Side-chain swaps in a minibinder against cytidine deaminase

The target was a bacterial cytidine deaminase, an enzyme that converts cytidine to uridine. Its site combined a helical surface rich in glutamate and arginine with an exposed strand edge.

Target sequence: MATKSVGEQRRAREEIEEALVEAAMRARENAYAPYSEFRVGAALRCEDGTIFGGCNVENASYGLCLCGERSALAAAVSAGYTRFTHCAVLTETSPPSPPCGICLQALVEFADDLPILLANTQGERIRVRLKDLLPFRFNRAHLLDKRKR

Starting binder, 77 residues: GNYRYKAASATVKDKNGIEYEVIVLLEYPVDSNKLIGIFFVWPTRVGDKLIPKKKWEEAPPEVQEAIKKLIEELKAQ

Folding the sequences together gives this model.
């Protein structure tokens, strides 16, 4: 019967966060952002500890731009992972930038809530939660009502 | 550019009793098990901040040994 102390919980969280930041930083190195020059790396941690990274991929047509969070999500889902425990987003801004609304909406499809670490290239970090960033949510019931089966 | 990582961590102490949290990542393509990268970090706590350290040559011997052990453990999975 082991209950983790506050110090042990802090260390465990920080170890997860460091791995996610490293993965997000690696992903950000590959960002394709010639139009905005705003590079984003993101990382998603799955229930088994596997981490997927992704970077933003811009397009001259604005509607085709892919944010780093959605890129990581797509990689994870394509590999068969749909259950996530943590997210990190790495940008160059100070303070660190949160996900955009499109990325937040994409994440809520897979998690009611999710801890998100906002990090930047200067070492600043802000802990937020998905539910606090997207207080109005598109209800999945709107989509599931098509299931007249 | 999408990659998949296996990660592991350990806590170690140097000869002076200073604790380090050592993290290792093995990098793979999303759809294969071909190892394409190895990364590590051992952040040092200064107050409430964790300062990342990533250079092998700056790592204490105990941290270097932990990195090697974690790499072997991850490869064995």
């Amino acid at each position: 019967m082991a209950t983790k102390s506050v110090g042990e919980q802090r260390r465990a969280r920080e170890e997860i966060e460091e791995a996610l930041v490293e993965a997000a930083m690696r992903a950000r190195e590959n960002a394709y952002a010639p139009y905005s020059e705003f590079r984003v790396g993101a990382a998603l941690r799955c229930e088994d500890g596997t981490i997927f990274g992704g970077c933003n991929v811009e397009n001259a047509s604005y509607g085709l731009c892919l944010c780093g969070e959605r890129s990581a999500l797509a990689a994870a889902v394509s590999a068969g992972y749909t259950r996530f425990t943590h997210c990190a987003v790495l940008t160059e801004t100070s303070p660190p930038s949160p996900p955009c609304g499109i990325c937040l909406q994409a994440l809520v499809e897979f998690a009611d809530d999710l801890p998100i670490l906002l990090a930047n290239t200067q070492g600043e970090r802000i802990r937020v939660r998905l539910k606090d960033l997207l207080p109005f949510r598109f209800n999945r019931a709107h989509l599931l009502d098509k299931r007249k089966r | 550019g999408n990659y998949r990582y296996k990660a592991a961590s350990a806590t170690v102490k140097d000869k002076n009793g200073i604790e380090y949290e050592v993290i290792v990542l093995l990098e793979y393509p999303v759809d294969s098990n071909k190892l394409i990268g190895i990364f590590f970090v051992w952040p040092t706590r200064v107050g409430d901040k964790l300062i990342p350290k990533k250079k092998w040559e700056e790592a204490p011997p105990e941290v270097q040994e932990a990195i090697k052990k974690l790499i072997e453990e991850l490869k064995a999975q």

All structures and binding outcomes here were predicted by computation, and none was measured experimentally. Each step swapped binder residues in the current lead, the best design so far, and swaps were carried forward only where stated.

Step 1. L25P, F39Y and R45I were made together. Leu25 had rested against target Ala19, Glu22 and Ala23, Phe39 against target Arg26, and Arg45 had paired with target Glu14. The predicted loss was large, and no reliable complex emerged. Proline probably disrupted the binder's second strand, though its effect was not isolated.

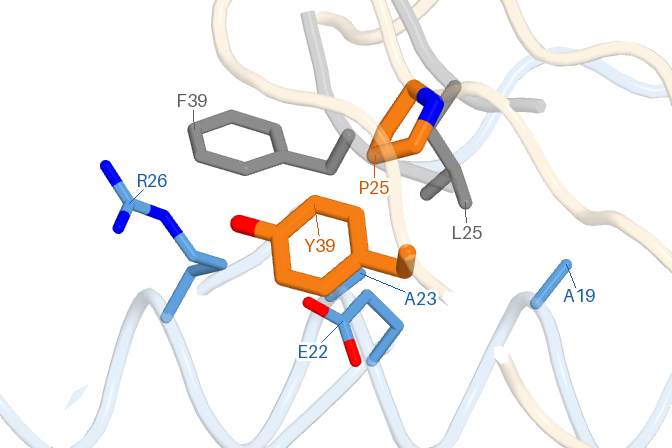
F39Y and L25P overlaid on the earlier pose, with old side chains gray, new ones orange, and target Ala19, Glu22, Ala23 and Arg26 blue. Here and below, any dashes link polar atoms that lie close in one sampled model; some don't hold up in repeat predictions, and the text doesn't count them.

Step 2. Y3M, S9H and V30F changed Tyr3, whose backbone paired with target Gly53, Ser9, hydrogen-bonded to target Glu15, and loop residue Val30, which touched target Phe52. Together they were predicted to weaken binding. The binder's placement became uncertain, and no single swap could be blamed.

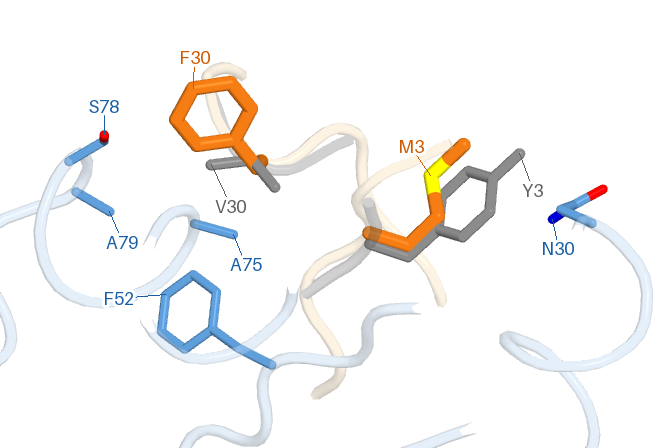
Y3M and V30F with target Asn30, Phe52 and Ala75.

Step 3. T11R lengthened a first-strand residue that had only grazed target Glu15. The result was a predicted loss. Arginine might have suited a nearby glutamate, but without a dependable pose the contacts offered no explanation.

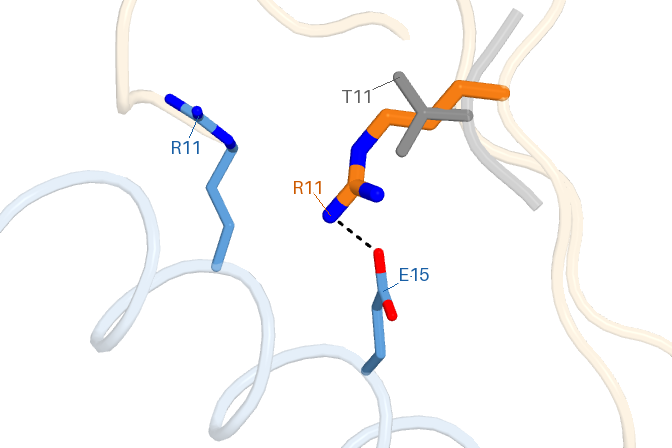
T11R with target Arg11 and Glu15.

Step 4. I23R replaced a second-strand isoleucine lying against target Glu18 and Ala19. Binding was predicted to weaken sharply, with no convincing bound arrangement. A long, charged side chain probably fitted poorly over the small, nonpolar alanine.

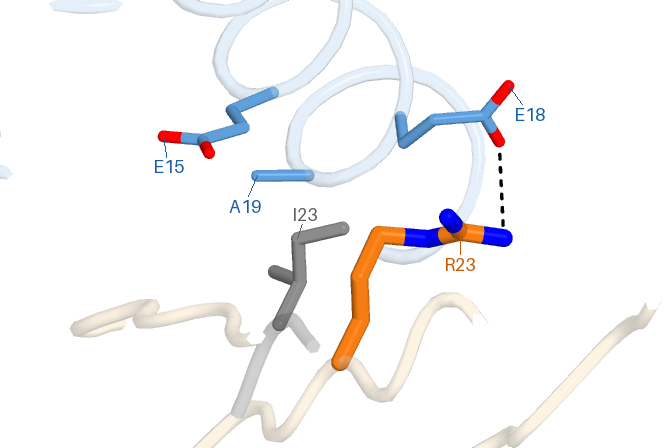
I23R with target Glu15, Glu18 and Ala19.

Step 5. E27D shortened the second-strand acid that formed a salt bridge with target Arg26. A predicted loss followed, and the pose was uncertain. Since the charge was unchanged, the extra reach of glutamate may have mattered.

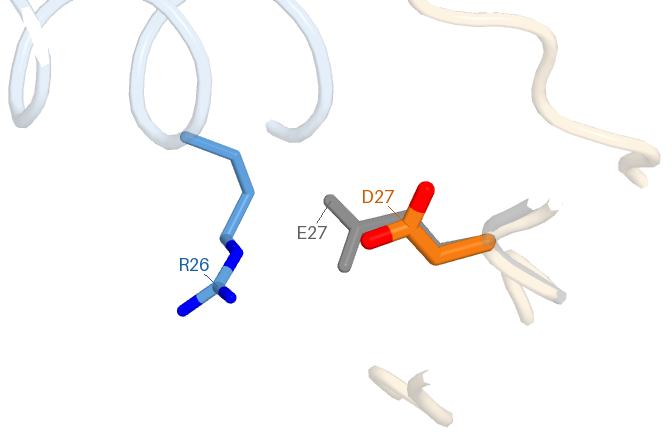
E27D overlaid on the earlier pose beside target Arg26.

Step 6. S9R, R45D and L50N altered Ser9, bonded to target Glu15, Arg45, paired with target Glu14, and Leu50, which brushed target Glu18. The set was predicted to weaken binding greatly. No trustworthy pose remained. Asp45 could have been repelled by target Glu14, but the other swaps may have contributed.

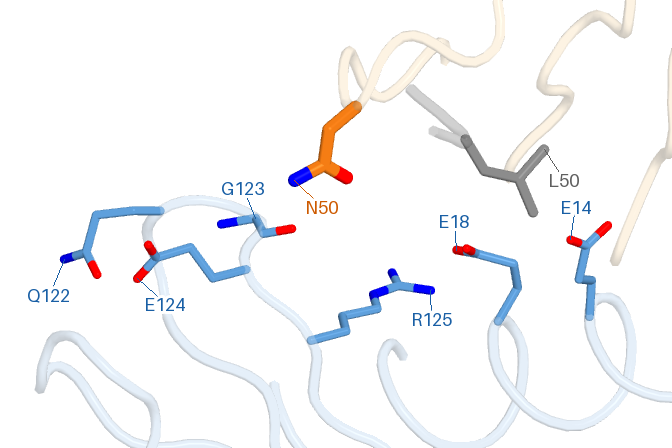
L50N overlaid on the earlier pose near target Glu14, Glu18 and Arg125.

Step 7. Y5I, E21D and K54R came together. Tyr5 had packed against target Ala23 and Ile51, pairing backbones with the latter. Glu21 had touched target Arg11 and Glu15, and Lys54 had bridged to target Glu22. The predicted loss was severe and the binder could not be placed reliably. Lost aromatic packing was one possible cause among several.

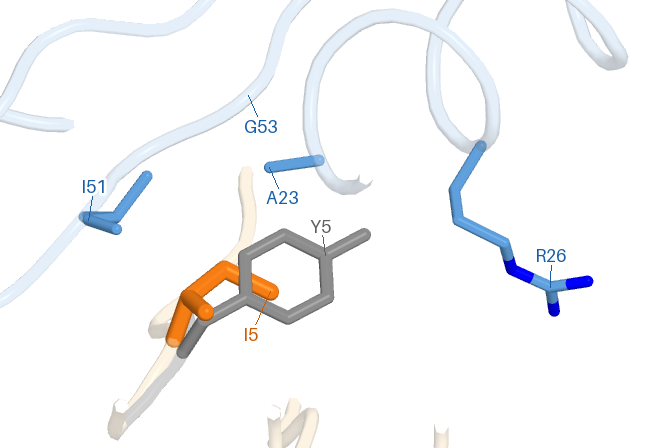
Y5I overlaid on the earlier pose with target Ala23, Arg26, Ile51 and Gly53.

Step 8. E21Y replaced a second-strand glutamate sitting close to the like charges of target Glu14 and Glu15. It was predicted to strengthen binding greatly, and the variant became the current lead. Tyr21 packed against target Arg11, Glu14 and Glu15 and hydrogen-bonded to Glu14. Binder Thr11 also gained a hydrogen bond to target Glu15, and binder Leu50 settled against target Glu18. Relief of charge repulsion probably let the surfaces close up.

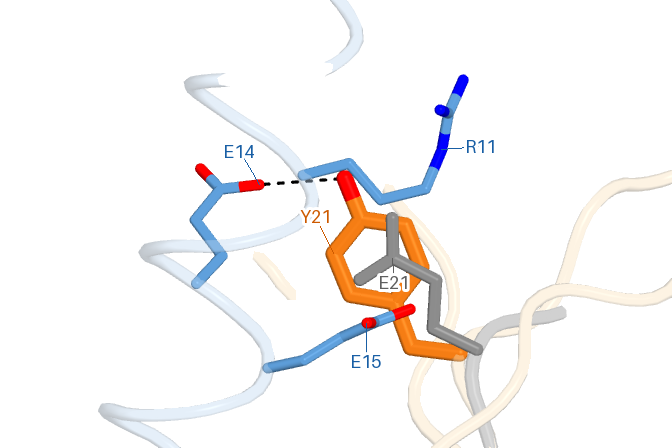
E21Y with target Arg11, Glu14 and Glu15.

Step 9. Y3W enlarged Tyr3, which in the current lead leaned on target Arg26 and paired with target Gly53. This gave a predicted loss. Trp3 kept the backbone hydrogen bond but lost the arginine contact, suggesting that the larger ring fitted less well.

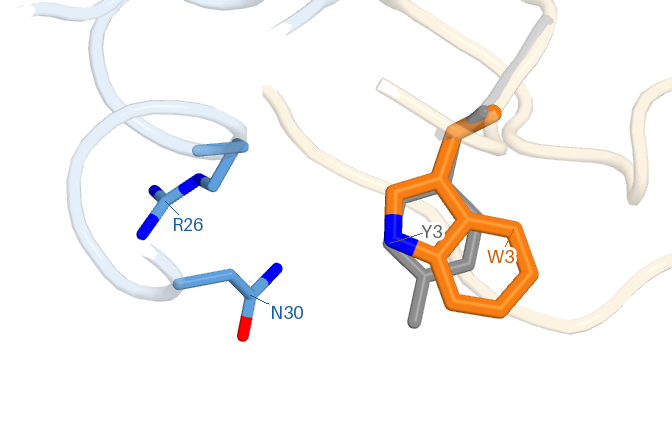
Y3W with target Arg26 and Asn30.

Step 10. P43K exchanged a loop proline resting on target Glu18. Predicted binding fell steeply. Lys43 kept that contact and added a salt bridge to it, but approached the positive target Arg125. Binder Tyr21, Leu25 and Val30 lost their packing against target Glu15, Ala19 and Phe52, respectively. Repulsion or a loosened loop may have outweighed the new charge pair.

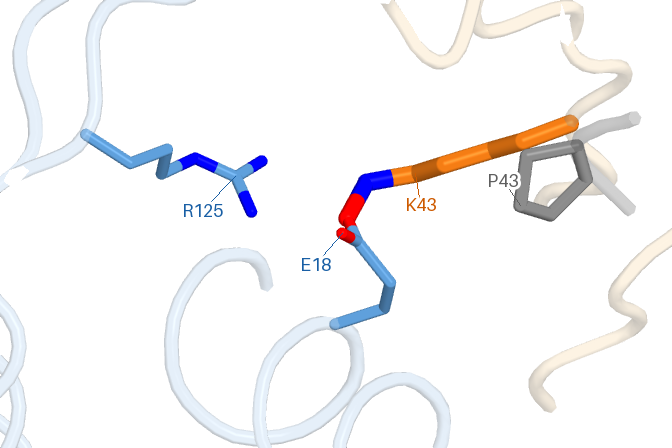
P43K with target Glu18 and Arg125.

Step 11. L50K put a charge on the fifth strand, where leucine lay against target Glu14 and Glu18. The swap was predicted to weaken binding substantially and left the pose unresolved. Despite its acidic neighbours, this position seemed to need nonpolar contact with the glutamates' carbon chains.

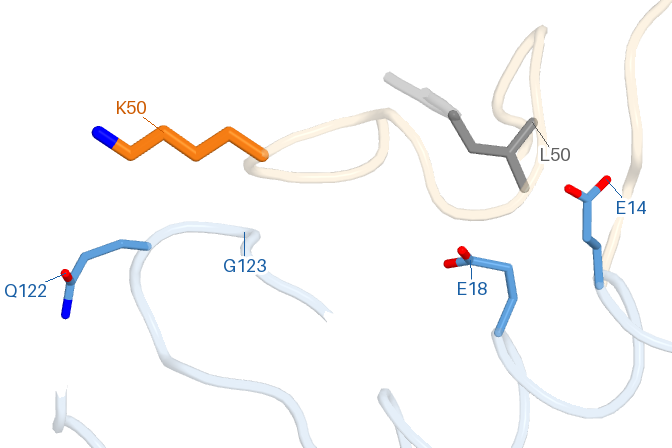
L50K overlaid on the earlier pose near target Glu14 and Glu18.

Step 12. Y21R removed the ring that touched target Arg11, Glu14 and Glu15. The outcome was a predicted loss. Arg21 formed a salt bridge with target Glu14, while binder Arg45 lost its own bridge there and binder Thr11 lost its bond to target Glu15. The two binder arginines may have competed for one partner.

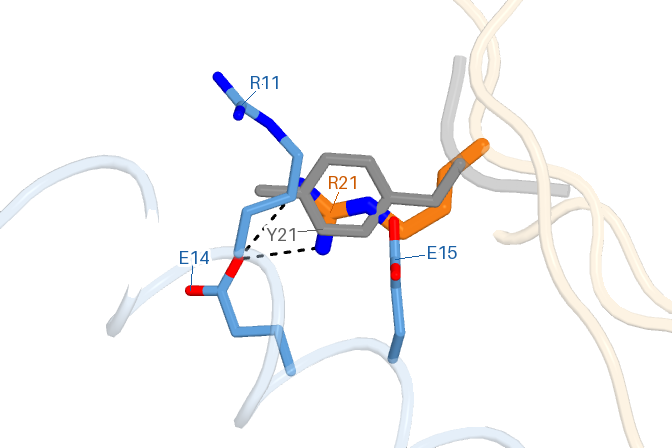
Y21R with target Arg11, Glu14 and Glu15.

Step 13. T11R was made again, now with Tyr21 present and Thr11 hydrogen-bonded to target Glu15. It brought a predicted gain and joined the current lead. The new arginine formed salt bridges with target Glu8 and Glu15 and packed against target Arg11 despite their like charge. The contrast with step 3 suggested that it helped only once the nearby binder Glu21 was gone and this region could sit closely.

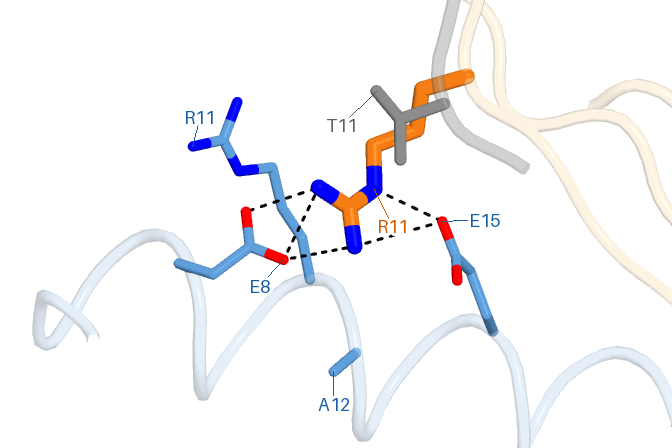
T11R with target Glu8, Arg11, Ala12 and Glu15.

Step 14. P52I changed a loop proline with no lasting target contact. A large predicted loss resulted. Ile52 only skimmed target Glu18 and Arg125, while binder Glu19 lost its salt bridge to target Arg11 and binder Leu50 left target Glu14. The proline had probably helped indirectly, by shaping the loop.

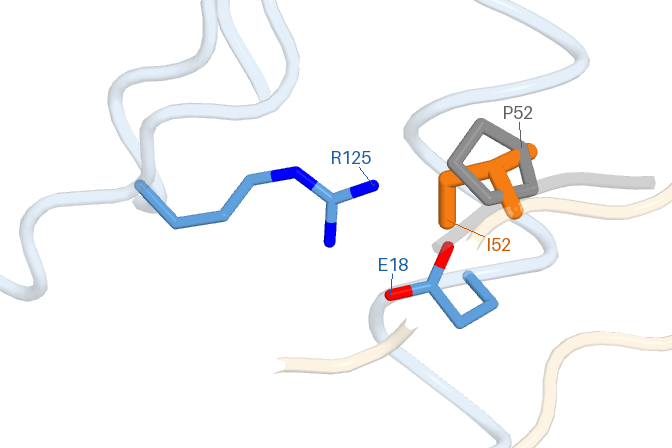
P52I with target Glu18 and Arg125.

Step 15. G1I, P43R and R45W replaced the terminal glycine, lightly touching the target around Asn30 and Cys55, along with Pro43 on target Glu18 and Arg45, paired with target Glu14. Binding was predicted to weaken drastically, and no credible complex formed. Losing the proline and the salt bridge were plausible causes, though they could not be separated.

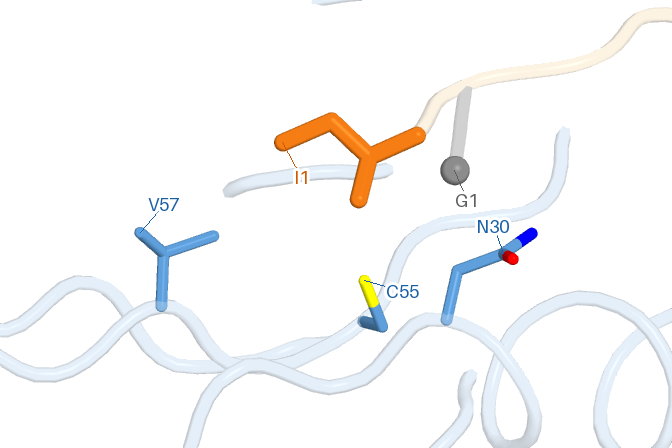
G1I with target Asn30, Cys55 and Val57.

Step 16. G1T alone gave a side chain to that loosely engaged glycine. Predicted binding was essentially unchanged, so the current lead stayed. Thr1 just reached target Asn30, and binder Asn2 lost a hydrogen bond to the backbone of target Ser71, apparently at little cost.

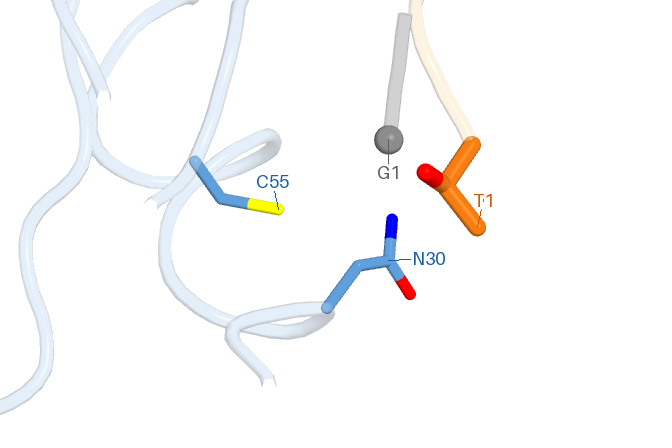
G1T with target Asn30 and Cys55.

Step 17. Y21S, D31N and F39Y were combined. Tyr21 had touched target Arg11, Glu14 and Glu15, loop residue Asp31 had no consistent partner, and third-strand Phe39 lay against target Arg26. The trio was predicted to strengthen binding and was kept. Ser21 hydrogen-bonded to target Glu15, which binder Ile23 now also touched, and Asn31 remained unengaged. Tyr39 packed against target Glu22 and Arg26 and hydrogen-bonded to the arginine. Either new hydrogen bond could have helped, but no swap was tested alone.

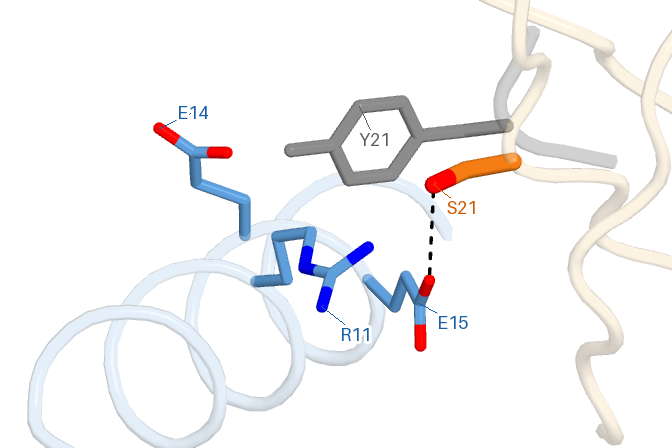
Y21S with target Arg11, Glu14 and Glu15.

The step 17 design ranked best overall. It carried T11R, E21S, D31N and F39Y relative to the start, for a large predicted gain and a confidently modelled interface.

Final sequence: GNYRYKAASARVKDKNGIEYSVIVLLEYPVNSNKLIGIYFVWPTRVGDKLIPKKKWEEAPPEVQEAIKKLIEELKAQ

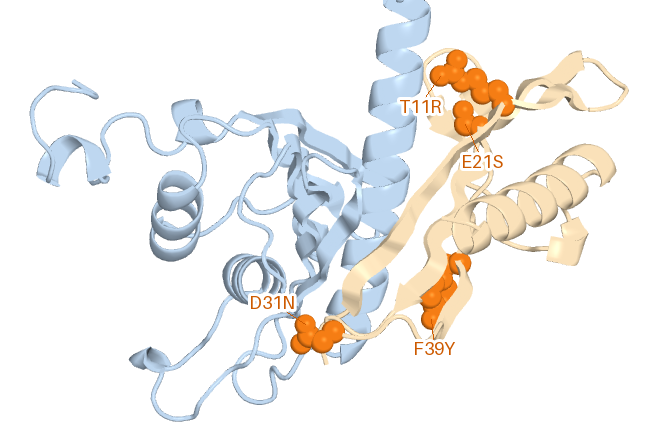
The final complex, with the target pale blue, the binder pale orange and side chains differing from the start as orange spheres.

The predictions favored a binder that paired with the target's strand edge and covered the adjoining helix. Binder Tyr3 and Tyr5 supplied backbone hydrogen bonds to target Gly53 and Ile51, supported by binder Asn2, Arg4 and Val30. Nonpolar Ile23, Leu25 and Leu50 covered the helix's alanines and glutamate stems, while Tyr39 offered both a ring and a hydrogen bond to target Arg26.

Facing target Glu14 and Glu15, the predictions preferred a neutral, hydroxyl-bearing residue at binder position 21, with Ser9 nearby and, in that setting, arginine at 11. Long charged side chains completed the modelled interface, with binder Glu19, Glu27, Arg45 and Lys54 meeting target Arg11, Arg26, Glu14 and Glu22, respectively.

They disfavored either charge at binder position 21, positive charges at 23 and 50, a shorter acid at 27, tryptophan at 3, and replacement of the loop prolines at 43 and 52. A new salt bridge brought no predicted benefit when it came at the expense of existing contacts.